# Mutating a helical minibinder against a nitroreductase

Target, a nitroreductase from the Terrabacteria group (possibly one domain of it): MARKVQLAPDSWPRQVRDLIRLSNKYLLNPVMLRLAGTKYWYAAVIRHTGRKSGKHYATPVVADRVGDRFIVPLPYGTQVDWLRNVLTAGRARISNRGETYEVVAPEIIDATEALPLLRRDRRRTFERTGIEHFLRVRIS

Starting binder, 63 residues: QDEDEDEDEEKLIRAASPFFNVSERTIRLYLELLRSGDFEAAWLLLQKMLRSAEEKNPEYFRQ

This is the structural model for those sequences.
Amino acid sequence: MARKVQLAPDSWPRQVRDLIRLSNKYLLNPVMLRLAGTKYWYAAVIRHTGRKSGKHYATPVVADRVGDRFIVPLPYGTQVDWLRNVLTAGRARISNRGETYEVVAPEIIDATEALPLLRRDRRRTFERTGIEHFLRVRIS
Amino acid sequence: QDEDEDEDEEKLIRAASPFFNVSERTIRLYLELLRSGDFEAAWLLLQKMLRSAEEKNPEYFRQ
């Protein structure tokens, strides 16, 4: 997942490769991705354990705190490995703006349930981008 | 005048739209989000576009 986002394989059309290079300049700089979860970067990090391997992984996500919960948009859909790992384990850790939280009770919810929970400016962001599914977790 | 930049952007939009299997309007929104510095929204939209591209042409996303 993160590797595909940072690379523009030679097999892709030239203009698409140009778009990905532009994206790397602003969004996907490897140094800035290491700052995810800190106060210096817009992305949070969700840490999860591989359901078969037992290895520990860290995945950049957007995470919105709402009371004792986080709402995490799922722009790549619900069939991604990190999400399966979190759902299988029933727990994860989220680092957001320099704080780390243990989270439990993961649940996939749709936009009609998620958007009313969010601040107006956040709702607008997710509406503009057309995000349909979200992960909701509770801070333990 | 910025006519040359507009033509280059239009070529990019026309090529990217079919690759990602999204409307040209979606590609324009992505570029606008990048230019305006709304990097969180840009990142979210890029992920959606990459998912859509992978669904259409999974062989490009092998390895």
């Amino acid at each position: 997942m993160a590797r595909k986002v940072q690379l523009a394989p030679d097999s892709w059309p030239r203009q698409v490769r140009d778009l990905i290079r532009l994206s790397n300049k602003y969004l996907l700089n490897p140094v800035m991705l290491r700052l995810a979860g800190t106060k210096y970067w817009y992305a949070a990090v969700i840490r999860h354990t591989g359901r078969k391997s037992g290895k520990h992984y860290a995945t950049p996500v957007v995470a919105d705190r709402v009371g004792d919960r986080f709402i995490v948009p799922l722009p790549y859909g619900t069939q991604v490995d990190w999400l399966r790992n979190v759902l299988t384990a029933g727990r994860a850790r989220i680092s957001n703006r320099g704080e780390t939280y243990e989270v439990v009770a993961p649940e996939i919810i749709d936009a009609t349930e998620a958007l009313p929970l969010l601040r107006r400016d956040r709702r607008r962001t997710f509406e503009r981008t057309g995000i349909e599914h979200f992960l909701r977790v509770r801070i333990s | 005048q910025d006519e040359d930049e507009d033509e280059d952007e239009e070529k990019l939009i026309r090529a990217a739209s079919p690759f990602f299997n999204v409307s040209e309007r979606t590609i324009r929104l992505y570029l606008e989000l990048l230019r305006s510095g709304d990097f969180e929204a840009a990142w979210l939209l890029l992920q959606k576009m990459l998912r859509s591209a992978e669904e259409k042409n999974p062989e490009y996303f092998r390895q």

On one side of the site, the target presented a largely hydrophobic helical stretch, including V16, L19, S23 and L27, with W12 on the loop before it. On the other lay Y42, V62, the loop around P75 and Y76, and a helix bearing R122 and R128. Binder helices 1 and 2 rested against the first stretch, helix 3 ran from target L27 and Y42 toward Y76, and the binder's tail reached target W12.

All structures and binding effects described here were predicted by computation, and none was measured. Each candidate was made from the incumbent, the best design at that point, and compared with it. Mutations always refer to the binder.

## Helix 3 and the tail

The first candidate was W43->F, at a helix 3 tryptophan that lay against target Y42 and V62. It was predicted to bind better and became the incumbent. The phenylalanine touched target L28 and Y42, while binder E54 stopped packing against target Y76. The smaller ring may have fitted this hydrophobic patch more easily while still offering an aromatic face.

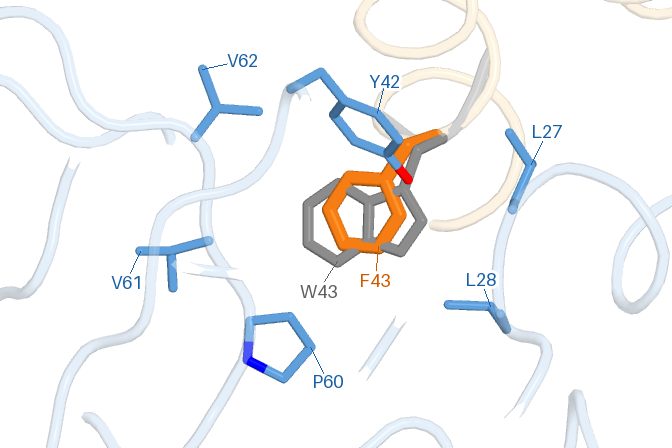
W43->F among target L27, L28, Y42 and V62, with the old side chain in gray, the new one in orange and target residues in blue. Here and below, any dashes link polar atoms that lie close in one sampled model; the discussion ignores those that don't recur across predictions.

K48->R + L50->M altered the same helix further along. Binder K48 had touched target P75, G130 and I131, with a hydrogen bond to the G130 backbone, and L50 had touched target V5. Predicted binding was essentially unchanged, and the incumbent stayed. The arginine added a hydrogen bond to the backbone of target T129, and the methionine also reached target M1, W12 and Y76. The cost of ordering these flexible side chains may have offset the added contacts.

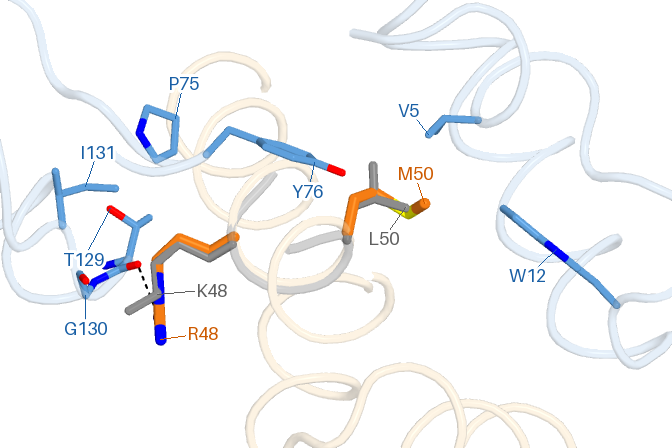
K48->R + L50->M with target V5, W12, P75, Y76 and T129 to I131.

M49->K replaced a methionine that only grazed target L19. Predicted binding was greatly reduced, and the mutation was dropped. The binder could not be placed reliably on the target, so there were no new contacts to interpret. Possibly the methionine supported the binder's own hydrophobic packing, where a charge would be costly.

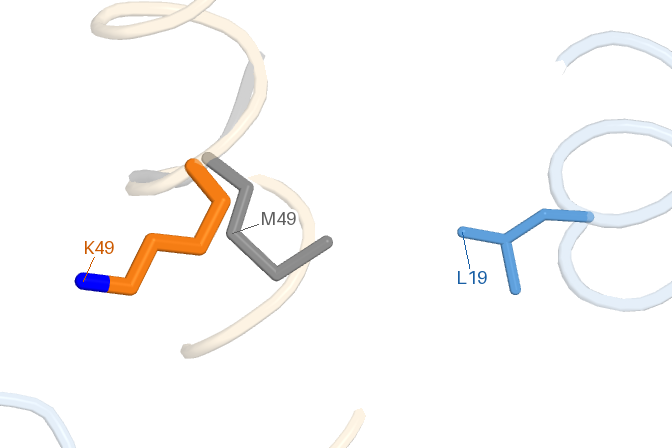
M49->K beside target L19.

F43->Q exchanged the ring lying against target L28 and Y42 for a polar amide. This candidate was predicted to bind far worse, so F43 was retained. The glutamine touched target L27 in place of those partners. Together with the tryptophan comparison, this suggested that the patch needed a hydrophobic side chain and preferred the more compact ring.

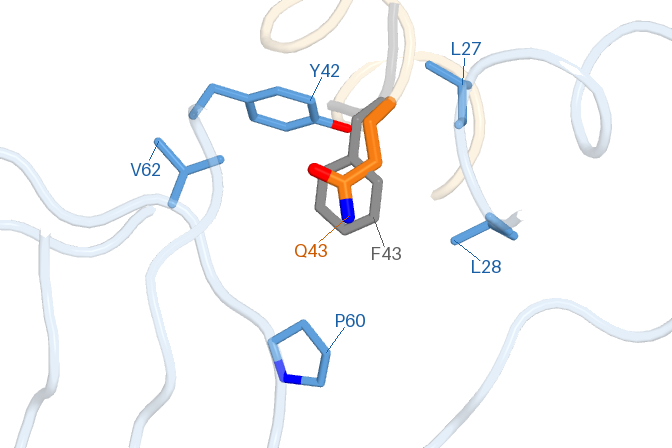
F43->Q among target L27, L28, Y42, P60 and V62.

In the tail, F61->L changed a residue that leaned on target W12. Predicted binding stayed about level, and F61 was kept. Leucine maintained the contact, although neighbouring binder Y60 lost its own with W12. An aliphatic side chain apparently served about as well as an aromatic one here.

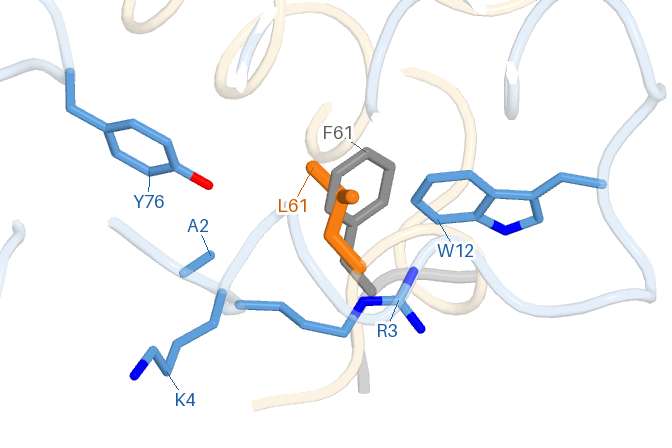
F61->L near target K4, W12 and Y76.

L29->Q + Y60->R combined a helix 2 leucine that brushed target R128 with the tail tyrosine that rested on target W12. The pair was predicted to boost binding, and both mutations were carried forward. R60 formed a backbone hydrogen bond with target W12. Q29 had no consistent partner in this model, though later models of the incumbent showed it hydrogen-bonded to the backbone of target R128. The tail may have sat more favorably, but neither mutation was tested alone, so the gain could not be assigned.

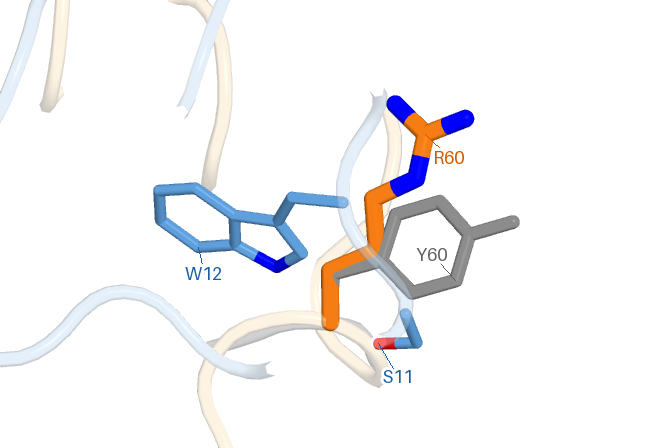
Y60->R beside target S11 and W12.

## Around target S23 and L27

A42->Q lengthened a small helix 3 side chain that sat against target L27. It was predicted to diminish binding and was discarded. The glutamine still touched L27, but binder Y30 and L34 lost that contact, and binder F43 lost target L28. New contacts elsewhere, with target W41 and Y76, did not compensate. The larger side chain probably pushed apart a closely fitted hydrophobic cluster.

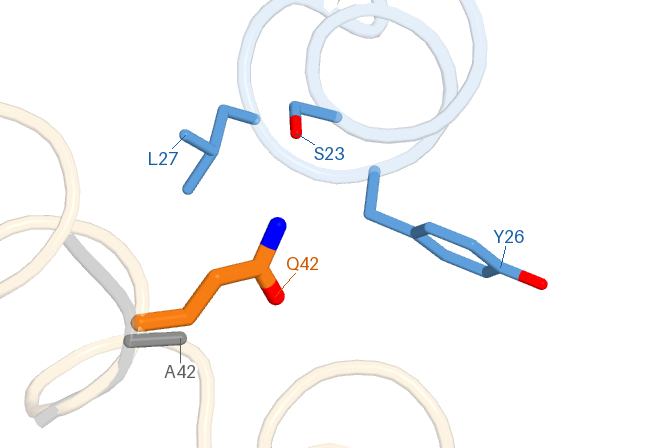
A42->Q facing target S23, Y26 and L27.

One turn along, L46->F enlarged a leucine that made only glancing contact with target S23, L27 and L28. There was no appreciable change in predicted binding, and L46 remained. The ring settled against target I20, S23 and L27. There seemed to be room for it, but the closer packing brought no evident benefit.

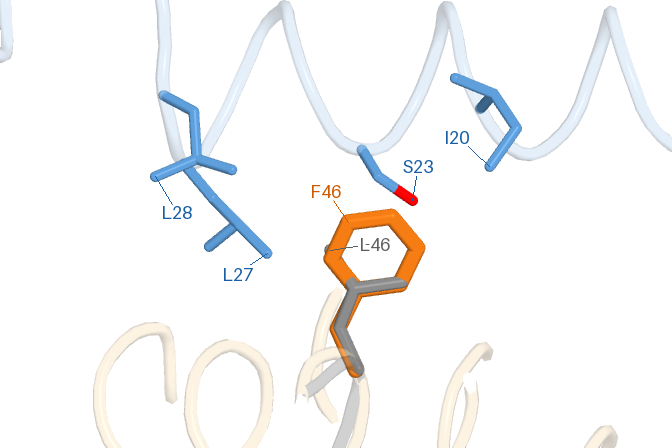
L46->F facing target I20, S23, L27 and L28.

On helix 2, Y30->H replaced a tyrosine that touched target L19 and L27 and hydrogen-bonded to target S23. Predicted binding improved, making this the new incumbent. Histidine kept the hydrogen bond and gave up the leucine contacts. Binder L34 gained contact with target S23 and binder L50 with target W12, while helix 3 lost its interactions with target R3. A shorter ring may have satisfied the serine hydroxyl while letting the surrounding residues settle better.

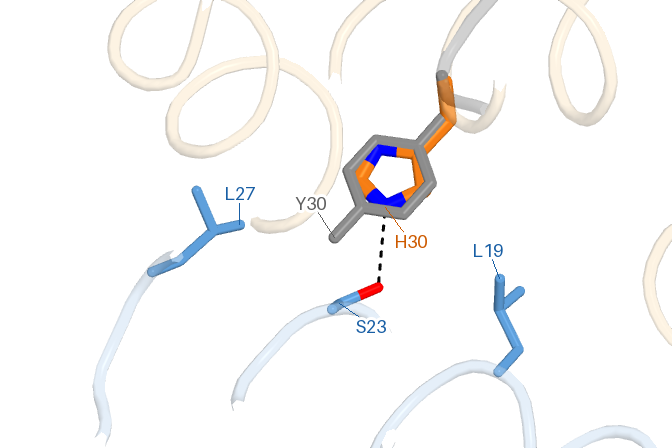
Y30->H with target L19, S23 and L27.

## The arginine-bearing helix and the interface rim

E40->L + R51->K changed two charged residues of helix 3. Binder E40 had lain against target Y42 and V62 and formed a salt bridge with R122, though it was also near the like-charged target D64. Binder R51 had touched target Y76 and G77. The candidate was predicted to bind much worse and was set aside. Leucine touched target V62 and R122 but lost Y42 and the salt bridge, and lysine kept only Y76. The missing charge pair was a plausible cause, although the two mutations were not separated.

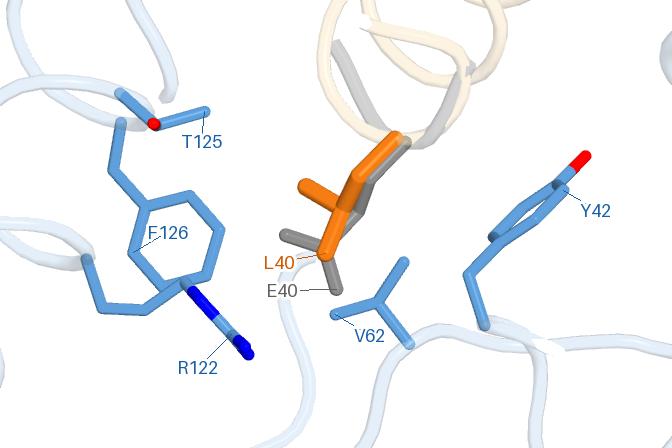
E40->L among target Y42, V62, R122, T125 and F126.

K11->R swapped one positive residue for another on helix 1, just within reach of target Q15. Predicted binding was effectively the same, so K11 stayed. The arginine also merely skimmed Q15, consistent with a peripheral position that contributed little.

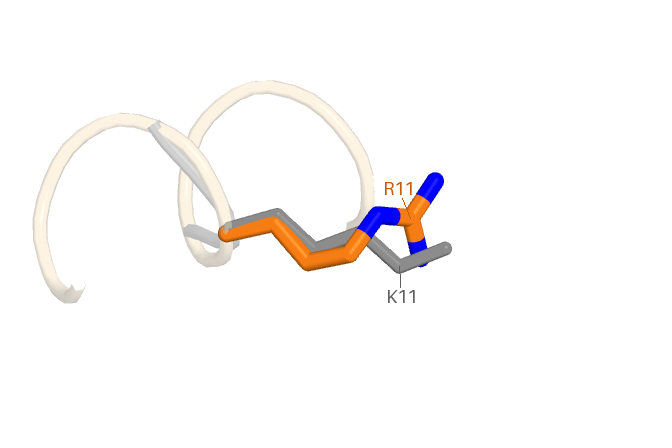
K11->R, with no target residue close enough to be drawn.

In L34->M + E40->Y, the leucine had nestled among target L22, S23, Y26 and L27, and the glutamate had paired with target R122 beside Y42 and V62. Predicted binding fell sharply, and neither mutation was kept. No dependable model of the complex emerged. Removing the salt bridge, adding a bulky ring or disturbing the leucine's fit could each have contributed.

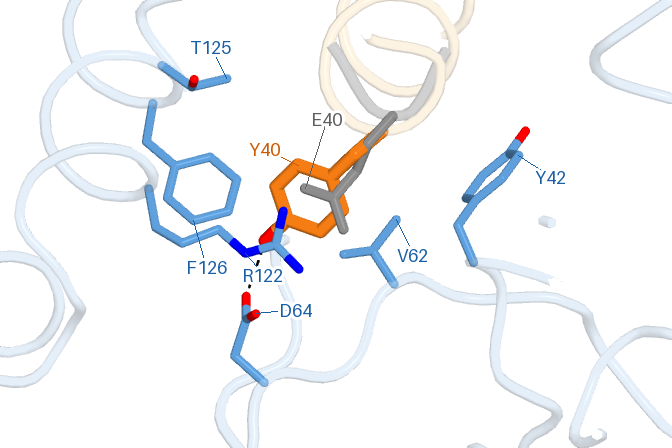
E40->Y among target Y42, V62, D64 and R122.

L33->D put a negative charge on helix 2, where leucine had scarcely reached target R128. This left predicted binding about where it was, and the incumbent stood. The aspartate formed a salt bridge with R128, and binder E40 was no longer close to target D64, but binder Q29 lost its hydrogen bond to the R128 backbone. These changes may have cancelled, and salt bridges exposed to water often add little.

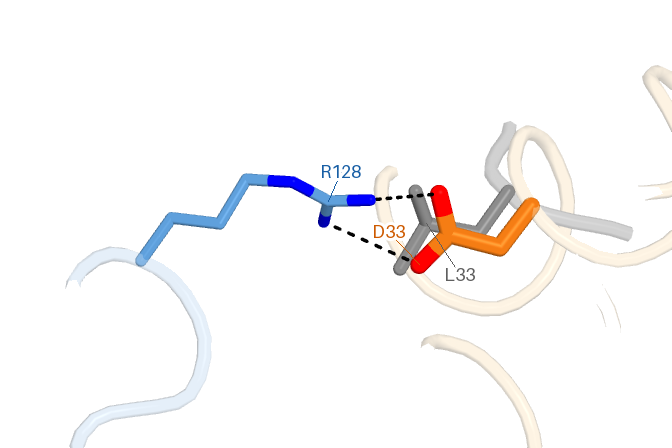
L33->D beside target R128.

## The hydrophobic stretch and target Y42

L34->V shortened the side chain set among target L22, S23, Y26 and L27. It was predicted to diminish binding severely and was rejected. Valine reached only Y26, and a new contact between binder L31 and target L19 did not make up the loss. Leucine's length appeared necessary to span this patch, and the β-branched valine is also less suited to a helix.

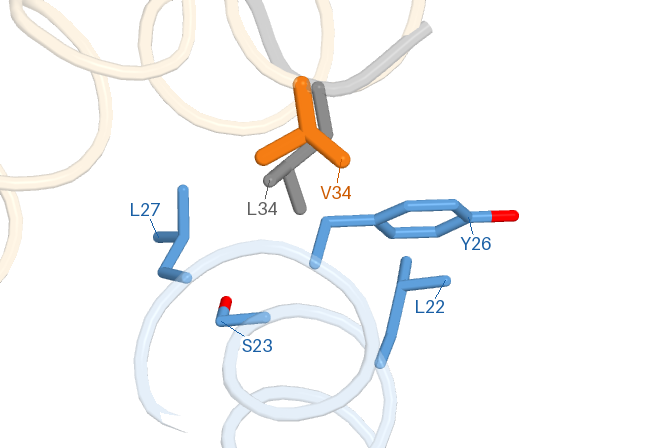
L34->V facing target L22, S23, Y26 and L27.

Q29->L + L46->F restored the original residue at 29 and revisited the ring at 46. Binder Q29 had hydrogen-bonded to the backbone of target R128, while L46 had lightly touched target I20, S23, N24 and L27. The candidate was predicted to bind about as well as the incumbent and was not adopted. L29 lost the hydrogen bond, and F46 again lay against target I20, S23 and L27. Since L46->F alone had also been neutral, this hinted that position 29 mattered little, though the incumbent had changed in between.

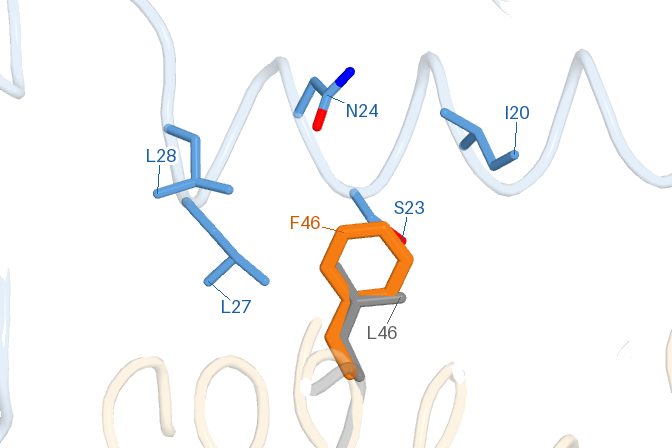
L46->F with target I20, S23, N24, L27 and L28.

F20->P + E40->A replaced a helix 1 ring that covered target V16 and L19, along with the glutamate that met target Y42, V62 and R122. Predicted binding was far weaker, and the pair was dropped. The binder's position on the target became uncertain. Proline could have distorted the helix as well as removing hydrophobic surface, and alanine could not form the salt bridge, so either might have been responsible.

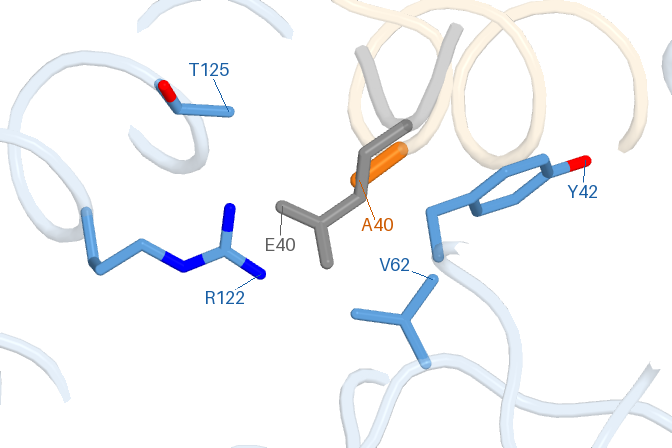
E40->A near target Y42, V62, R122 and T125.

F39->G removed the side chain at the start of helix 3 that bridged target Y26, L27 and Y42. The result was a large reduction in predicted binding, and F39 was retained. Glycine made only a backbone hydrogen bond to target Y42. Losing the ring probably left a hydrophobic gap, and glycine's flexibility may also have loosened the helix.

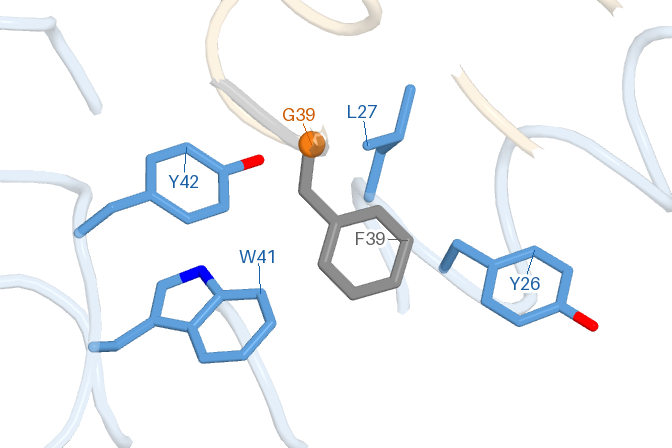
F39->G among target Y26, L27, W41 and Y42.

## The interface as a whole

The best design carried L29->Q + Y30->H + W43->F + Y60->R. It was predicted to bind far better than the starting binder, and its interface was modelled with confidence.

Final binder: QDEDEDEDEEKLIRAASPFFNVSERTIRQHLELLRSGDFEAAFLLLQKMLRSAEEKNPERFRQ

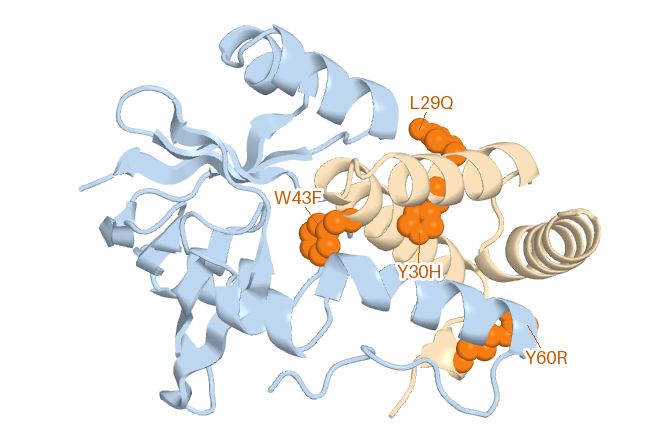
The final complex, with the target in pale blue, the binder in pale orange and the side chains that differ from the start as orange spheres.

The predictions favored well-fitted hydrophobic side chains around target L27 and Y42: leucine at binder position 34, phenylalanine at 39 and 43, and a small alanine at 42. Beside this cluster, they preferred histidine to tyrosine at 30 as the hydrogen-bond partner of target S23. They also favored methionine over lysine at 49, despite its slight contact with the target, and Q29 with R60 as a pair.

Glutamate at 40, opposite target R122, looked worth keeping, although every replacement came with a second mutation. The same caution applied to binder F20 over target V16 and L19. Binder F19 and L44 also lay against hydrophobic parts of the target, but were never varied.

Conservative swaps at 11 and 61, extra contacts from 46, 48 and 50, and a salt bridge from 33 offered no clear predicted gain. What the predictions disfavored was shortening 34, stripping the ring from 39, making 43 polar, crowding 42 with glutamine or placing a positive charge at 49.